# Mutating a nanobody against a Mesorhizobium DUF982 protein

The target is a DUF982 domain-containing protein from an unclassified Mesorhizobium.

Target sequence: MSERTFESPVFVRAAEGLIQEIACLEDAFDFLDEWPSHRRRIIYETAKRACCRAFDGSVPLQVARDAFAGFARSVKILEDVTTAMPWMAGAKMGQTGGVAA

Starting nanobody, numbered sequentially along the chain: QVQLVESGGGLVQAGGSLRLSCAASGFTGPPVSPWWYRQAPGKEREWVAAIITLIGKDWYADSVKGRFTISRDNAKNTVYLQMNSLKPEDTAVYYCNVEVAGPGGTLDDYWGQGTQVTVSA

Predicted starting complex, target first:
């Protein structure tokens, strides 16, 4: 669908404790747009700016992905799926690998 | 007054090295996210390298990976671009663009005037 897919997704704890997959630039923008305005500190703005630069095509998607992950870590919502939820990392790595997940 | 001054450009033979500096003055704190761009005559400005200070990570355009290194001087609010193994296609005006925390937690960004790098065969 979008050519703005990250090489690896970022997983975050969403509202109500659910795990949300941020797999592409559009997912990152959707998440940032819903982030509470009173919690929009400099790290939020840094991540949003990096995503904007990637959207404009001036920097690679990996820069936006890493900046978003850094924001998620800073606000303590980043999930390390390699430790806590290995099945999410494995499922994502294999889902588009050609067979059908 | 906030100012960015690039320096360190010049003429160098292919295979040589240059170190560009981007010195920030008048800021209330260090640059948050420095970005380097370049623009060759008749071409679009293109991104070269970046650091996002708050996450401590740097990135490079494919065309310069392994040859260029972005860094910071902790004491001087200065960002550097070390350019090694220079090629004629690296000839361009190099610009630094830095993001700085503004009032209310917003990001303001500033551009330097540019410094010319010319790489002769």
């Amino acid at each position: 669908m979008s050519e703005r897919t990250f090489e690896s997704p970022v997983f975050v704890r969403a509202a109500e404790g659910l795990i949300q997959e941020i797999a592409c630039l559009e997912d990152a923008f959707d998440f940032l747009d819903e982030w509470p305005s009173h919690r929009r500190r400099i790290i939020y703005e840094t991540a949003k700016r990096a995503c904007c630069r990637a959207f404009d095509g001036s920097v690679p998607l990996q820069v936006a992905r890493d900046a978003f992950a850094g924001f998620a870590r800073s606000v303590k919502i980043l999930e390390d799926v390699t430790t806590a939820m290995p099945w999410m990392a494995g499922a994502k790595m294999g889902q588009t690998g050609g067979v059908a997940a | 007054q906030v100012q960015l001054v690039e320096s360190g450009g010049g003429l160098v033979q292919a295979g040589g090295s240059l170190r560009l500096s981007c010195a920030a003055s008048g800021f209330t704190g260090p640059p948050v996210s420095p970005w380097w761009y370049r623009q060759a005559p008749g071409k679009e400005r293109e991104w070269v390298a970046a650091i996002i200070t708050l996450i401590g990570k740097d990135w490079y355009a494919d065309s310069v990976k392994g040859r260029f290194t972005i860094s910071r001087d902790n004491a001087k609010n200065t960002v550097y671009l070390q350019m090694n193994s220079l090629k004629p296609e690296d000839t361009a005006v190099y610009y630094c663009n830095v993001e700085v925390a503004g009032p209310g937690g917003t990001l303001d960004d500033y551009w330097g005037q540019g410094t010319q790098v010319t790489v002769s065969a």

All structures and effects here come from comparing computer-predicted interfaces, and none has been measured.

## P to S at position 31, S to I at 33, A to P at 101

In the binder's CDR1, P31 has no stable contact and S33 only grazes the target's T46. In CDR3, A101 rests against the target's I42.

Together, these mutations are predicted to improve binding greatly, and this mutant becomes the best design so far. I33 packs against the target's T46 and R49, S31 remains free, and P101 just brushes I42. The binder's D109 also moves its salt bridge from the target's R49 to R53. The larger nonpolar side chain at 33 plausibly helps, but the credit cannot be divided.

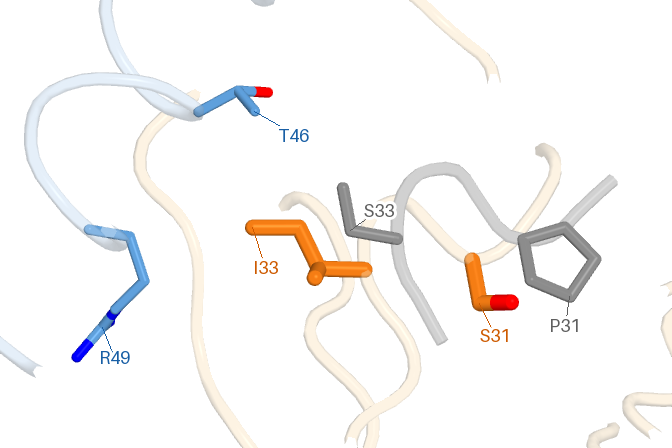
S to I at 33 and P to S at 31 near target T46 and R49, with old side chains gray, new ones orange and target residues blue. The close-ups each come from a single predicted structure, whose polar contacts are dashed; the text goes by what most predictions agree on, which may be fewer bonds.

## L to M at position 54, I to Q at 55, P to D at 101

The binder's CDR2 residues L54 and I55 lie against the target's I42/I43 pair and G70, respectively. Its P101 lightly touches I42.

The predicted verdict is a large loss. M54 leaves I42 for the target's I43, G70 and S74, Q55 hydrogen-bonds to R73, and D101 packs against I42. Bringing polar groups onto a largely nonpolar surface may cost more than the new hydrogen bond repays.

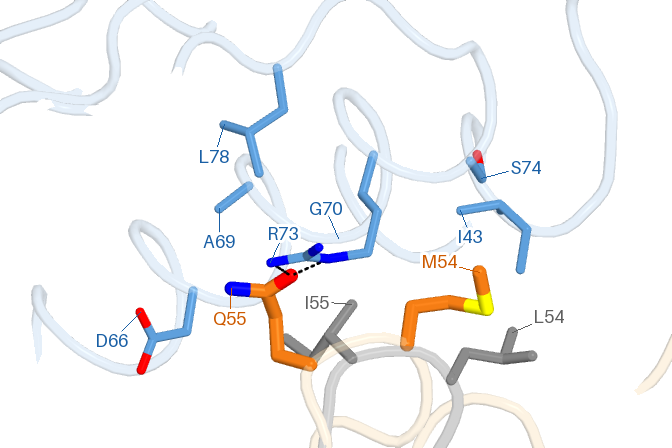
I to Q at 55 and L to M at 54, with target I43, G70, R73 and S74.

## S to P at position 31, I to Y at 52, G to N at 105

The binder's S31 has no steady partner, I52 in CDR2 packs against the target's T46, and G105 in CDR3 skims E45.

With these mutations, binding should stay about the same, so they are not kept. Y52 touches the target's A67 as well as T46, N105 makes only glancing contacts, and P31 makes no lasting ones. Other packing against the target's I42 and R49 is reshuffled. A neutral total could mean either small effects or opposing ones.

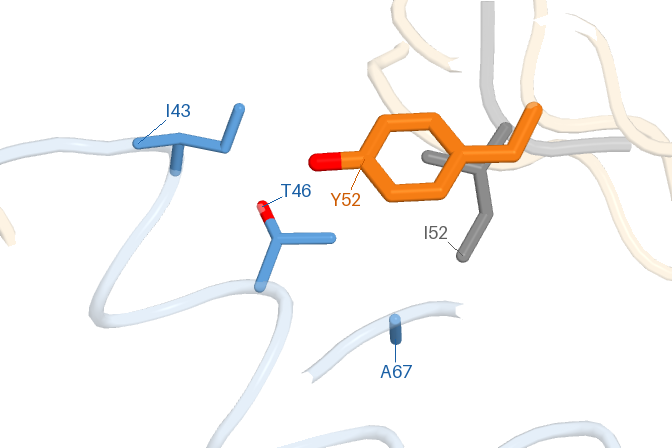
I to Y at 52, with target I43, T46 and A67.

## L to R at position 107

L107, in the binder's CDR3, lies against the target's E45 and R49, and its backbone hydrogen-bonds to R49.

The complex is predicted to be much looser than with the best design so far. R107 still packs against R49, but loses the E45 contact and the hydrogen bond. It also brings two positive charges together, and their repulsion probably adds to the cost.

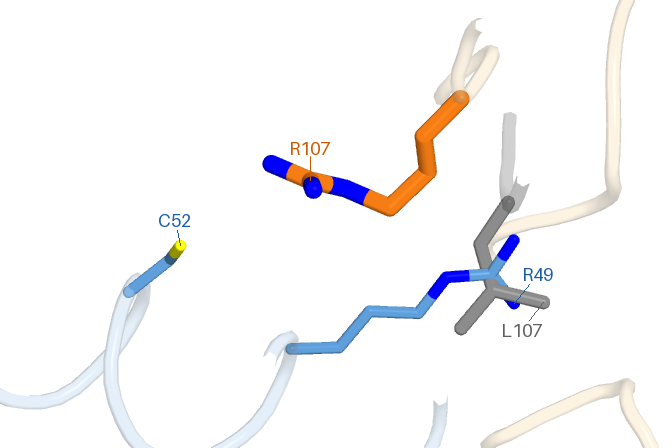
L to R at 107, with target R49 and C52.

## L to I at position 107

The same binder leucine, which spans the target's E45 and R49, now gives way to its isomer.

This mutant behaves as a weaker binder in the prediction. I107 keeps only the packing against R49, and the binder's neighbouring T106 also leaves E45. Isoleucine is as nonpolar as leucine but branches closer to the backbone, so shape seems to matter here as well as charge.

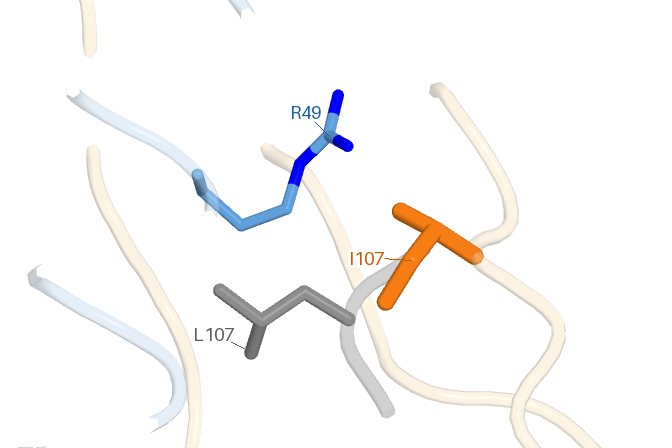
L to I at 107, with target R49.

## L to G at position 54, G to L at 105, D to V at 109

The binder's L54 covers the target's I42 and I43, G105 grazes E45, and D109 in CDR3 forms a salt bridge with R53.

This combination is a major predicted setback. The binder shifts on the target, with L105 reaching the target's F29 and F55, while G54 and V109 hardly touch I43 and R53. Giving up both a nonpolar anchor and a charge pair probably outweighs the new packing.

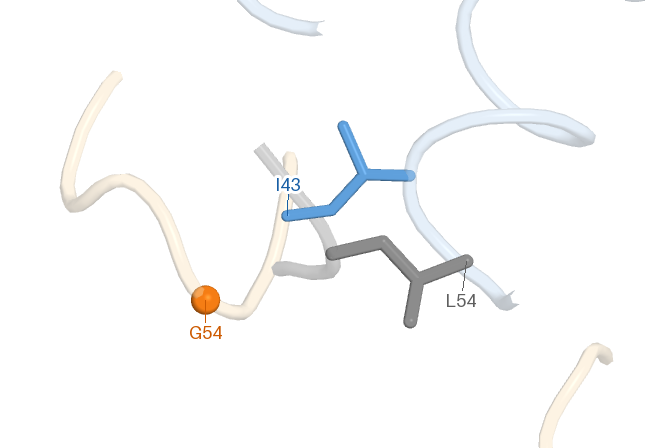
L to G at 54, with target I43.

## G to F at position 105, L to F at 107, D to F at 109

In the binder's CDR3, G105 lightly touches the target's E45, L107 holds E45 and R49, and D109 pairs with R53.

The computed result is a heavy loss. F105 packs against the target's K48, F107 against R49 and C52, and F109 against R53. The salt bridge and the backbone hydrogen bond to R49 are gone, suggesting that added aromatic surface is a poor substitute on this charged face.

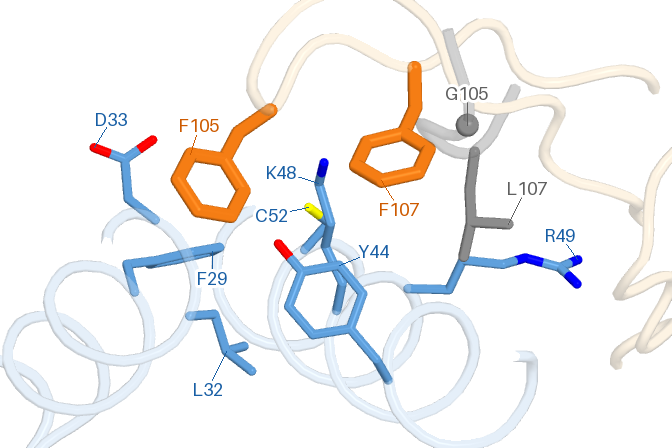
L to F at 107 and G to F at 105, with target residues including K48, R49 and C52.

## W to D at position 35

W35, in the binder's CDR1, nestles among the target's A50, R53, V59 and V63.

With this mutation, binding is expected to weaken sharply. The prediction finds no reliable placement for the binder, so no new contacts can be described. A short, charged aspartate presumably cannot cover the nonpolar patch that the indole ring fills.

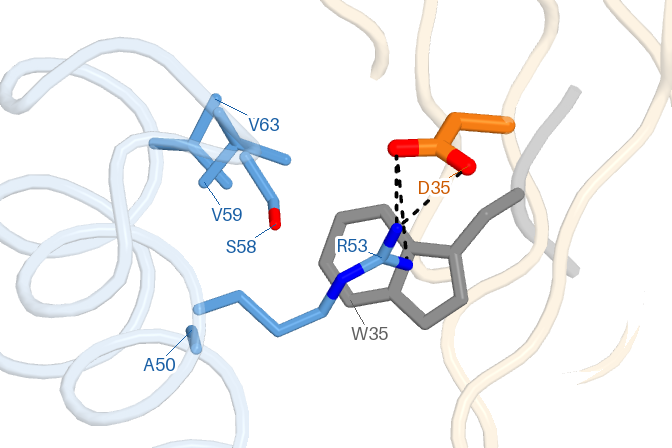
W to D at 35, with target A50, R53, V59 and V63.

## V to A at position 32

The binder's V32, in CDR1, leans on the target's I42.

The modelled complex is looser than with the best design so far. A32 has no steady contact, and the binder's L54, T106 and L107 lose packing too. Because those losses span other loops, valine may help position the binder's loops in addition to touching the target.

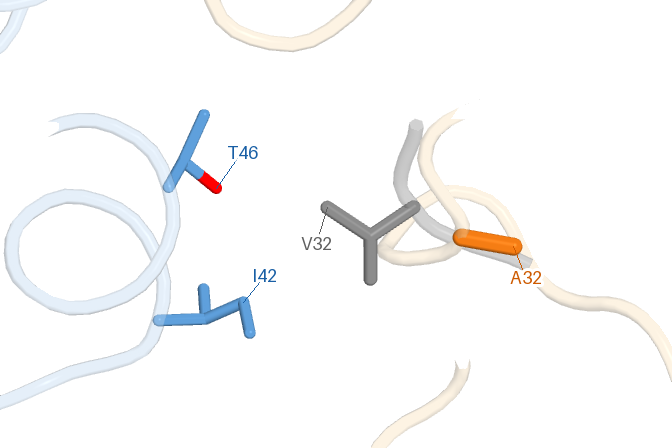
V to A at 32, with target I42 and T46.

## N to R at position 97

N97, at the base of the binder's CDR3, hydrogen-bonds to the target's R53.

This mutant is predicted to bind about as well as the best design so far, and is not carried forward. R97 packs against R53 and hydrogen-bonds to the target's S58, while the binder's Y37 loses its bond to R53. The new contacts may offset the lost bonds and the repulsion between arginines.

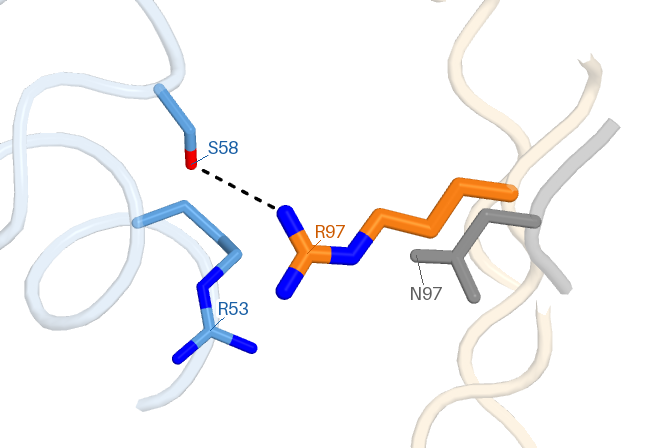
N to R at 97, with target R53 and S58.

## L to F at position 54

The binder's L54 sits against the target's I42 and I43.

Introduced alone, this mutation is a predicted setback for binding. F54 retains I43 but no longer packs against I42. Both side chains are hydrophobic, so the flat, rigid ring probably fits this spot less well than leucine does.

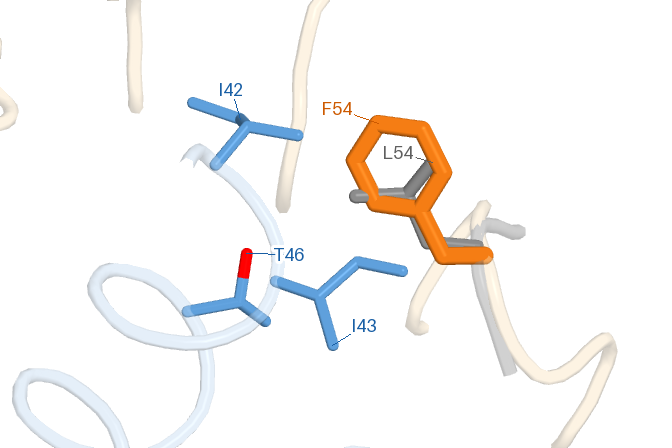
L to F at 54, with target I42, I43 and T46.

## T to D at position 106

T106, in the binder's CDR3, packs against the target's E45.

The verdict from the prediction is a loss. D106 puts a carboxylate close to that of E45, and the binder's I33 loses its packing against the target's R49. Repulsion between the two acids is the likeliest cause.

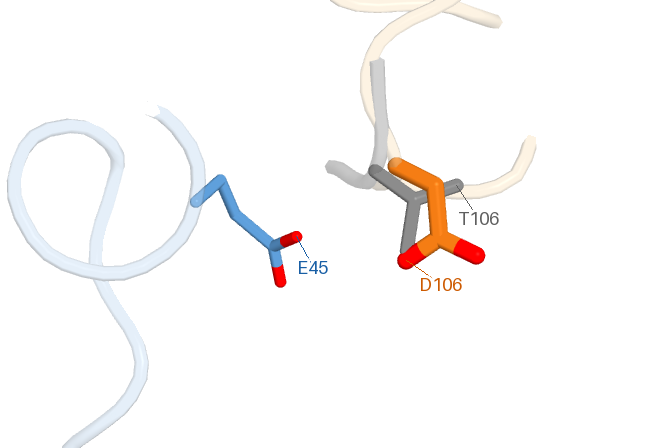
T to D at 106, with target E45.

## L to F at position 54, I to K at 55, P to V at 101

The binder's L54 contacts the target's I42 and I43, I55 contacts G70, and P101 just reaches I42.

When these mutations are applied, the predicted association weakens greatly. No trustworthy arrangement of the complex emerges, so contacts cannot explain the result. F54 alone costs less, which suggests that K55, V101 or the combination adds a further penalty.

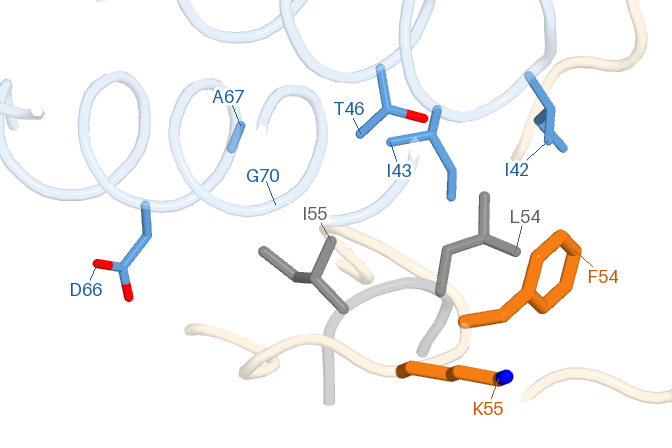
L to F at 54 and I to K at 55, with target residues including I42, I43 and G70.

## L to W at position 54

The binder's L54, lying on the target's I42 and I43, is replaced by the largest aromatic residue.

The complex is likely to be far looser than with the best design so far. W54 touches the target's I43, T46 and G70, but the binder's V32 and I33 lose their packing against I42 and R49. Tryptophan fares worse than phenylalanine, consistent with limited room: a ring can reach more residues while disturbing its neighbours.

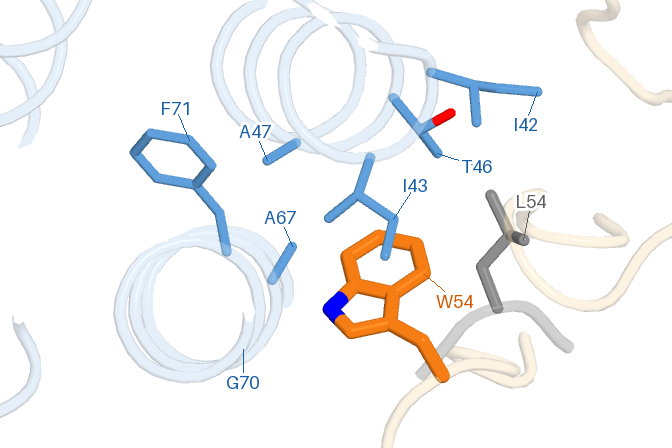
L to W at 54, with target residues including I42, I43, T46 and G70.

## W to E at position 35

The binder's W35 covers the target's A50, V59 and V63 and lies against R53.

The mutant is modelled as a severely compromised binder. E35 forms a salt bridge with R53 but gives up the tryptophan's packing. Both acids fare badly here, which suggests that pairing with the arginine cannot replace a broad nonpolar contact.

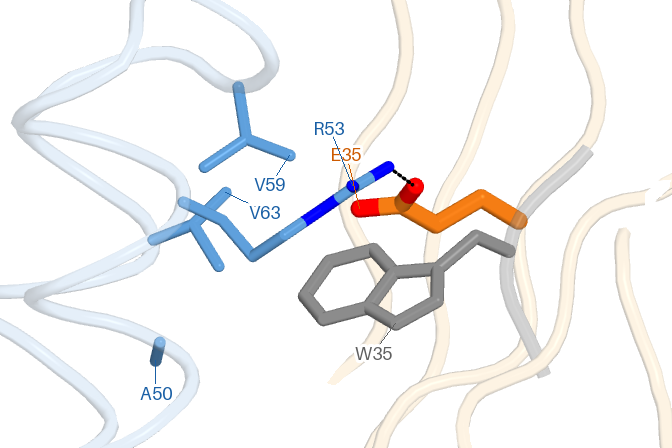
W to E at 35, with target A50, R53, V59 and V63.

## I to Y at position 52

The binder's I52 packs against the target's T46, and this time it is mutated by itself.

The mutation is predicted to improve binding, and the mutant becomes the best design so far. Y52 spans the target's T46 and A67, probably filling space that isoleucine leaves open. The binder's S31 now packs against I42 and hydrogen-bonds through the backbone with T46, although V32, I33 and L54 lose some packing. The earlier neutral mutant also carried Y52, so P31, N105 or both apparently masked its benefit.

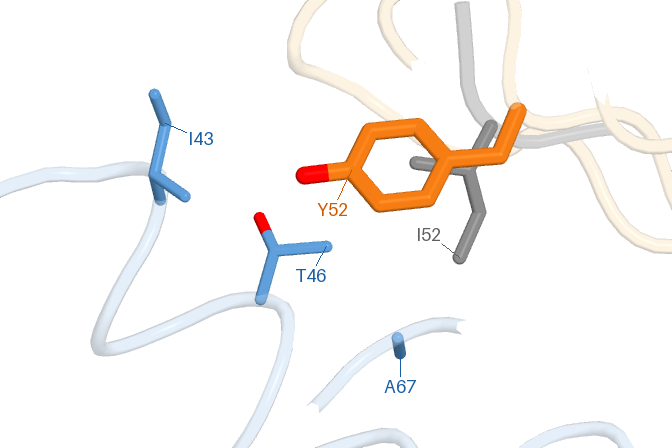
I to Y at 52, with target I43, T46 and A67.

## Y to V at position 52, I to L at 55, K to I at 57

The binder's Y52 bridges the target's T46 and A67, while I55 and K57, also in CDR2, now both lie against D66.

The predicted verdict is a substantial loss. V52 reaches only T46, L55 moves to the target's I43 and G70, and I57 scarcely touches D66. The binder's S31 also loses its hydrogen bond. Shrinking position 52 and removing a positive charge beside the acidic D66 could both contribute.

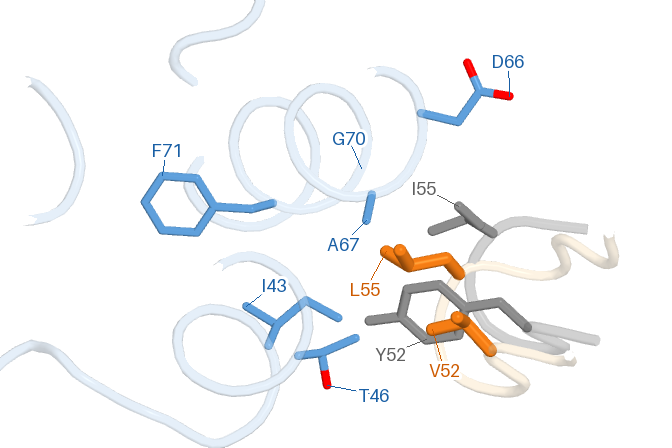
I to L at 55 and Y to V at 52, with target residues including I43, T46, A67 and G70.

## What this target wants from a binder

The best design overall carries P to S at position 31, S to I at 33, I to Y at 52 and A to P at 101. It is predicted to bind far better than the starting nanobody, with a confidently modelled interface.

Final sequence: QVQLVESGGGLVQAGGSLRLSCAASGFTGPSVIPWWYRQAPGKEREWVAAIYTLIGKDWYADSVKGRFTISRDNAKNTVYLQMNSLKPEDTAVYYCNVEVPGPGGTLDDYWGQGTQVTVSA

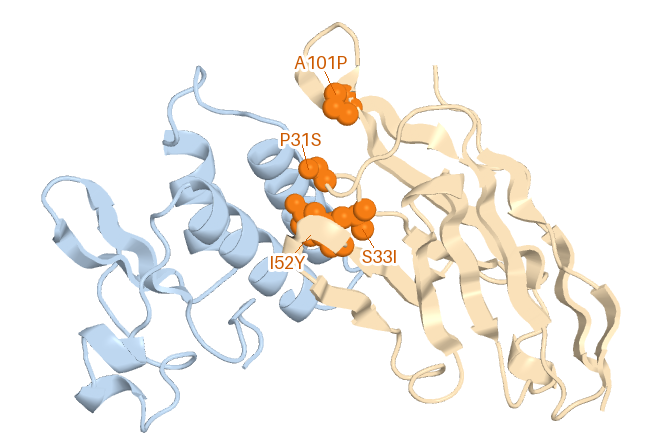
The final complex, with the target pale blue, the binder pale orange and the mutated side chains as orange spheres.

The predictions favor aromatic cover for the target's V59 and V63, supplied by the binder's W35, W47 and W59, though only W35 is tested. They also favor tyrosine at binder position 52, reaching across the target's helical T46 and A67. Around the target's I42, I43 and T46, they prefer moderately sized nonpolar residues: V32, L54 and, tested only in combination, I33 and P101.

On the target's charged face, the favored design keeps the binder's L107 against E45 and R49, and E99 in salt bridges with R49 and R53. The binder's Y37 and N97 hydrogen-bond to R53, although position 97 tolerates arginine.

The predictions argue against acids at binder positions 35 and 106, aromatic rings at 54, and arginine or isoleucine at 107. Throughout, they favor side chains that fit the available space over those that merely add contacts.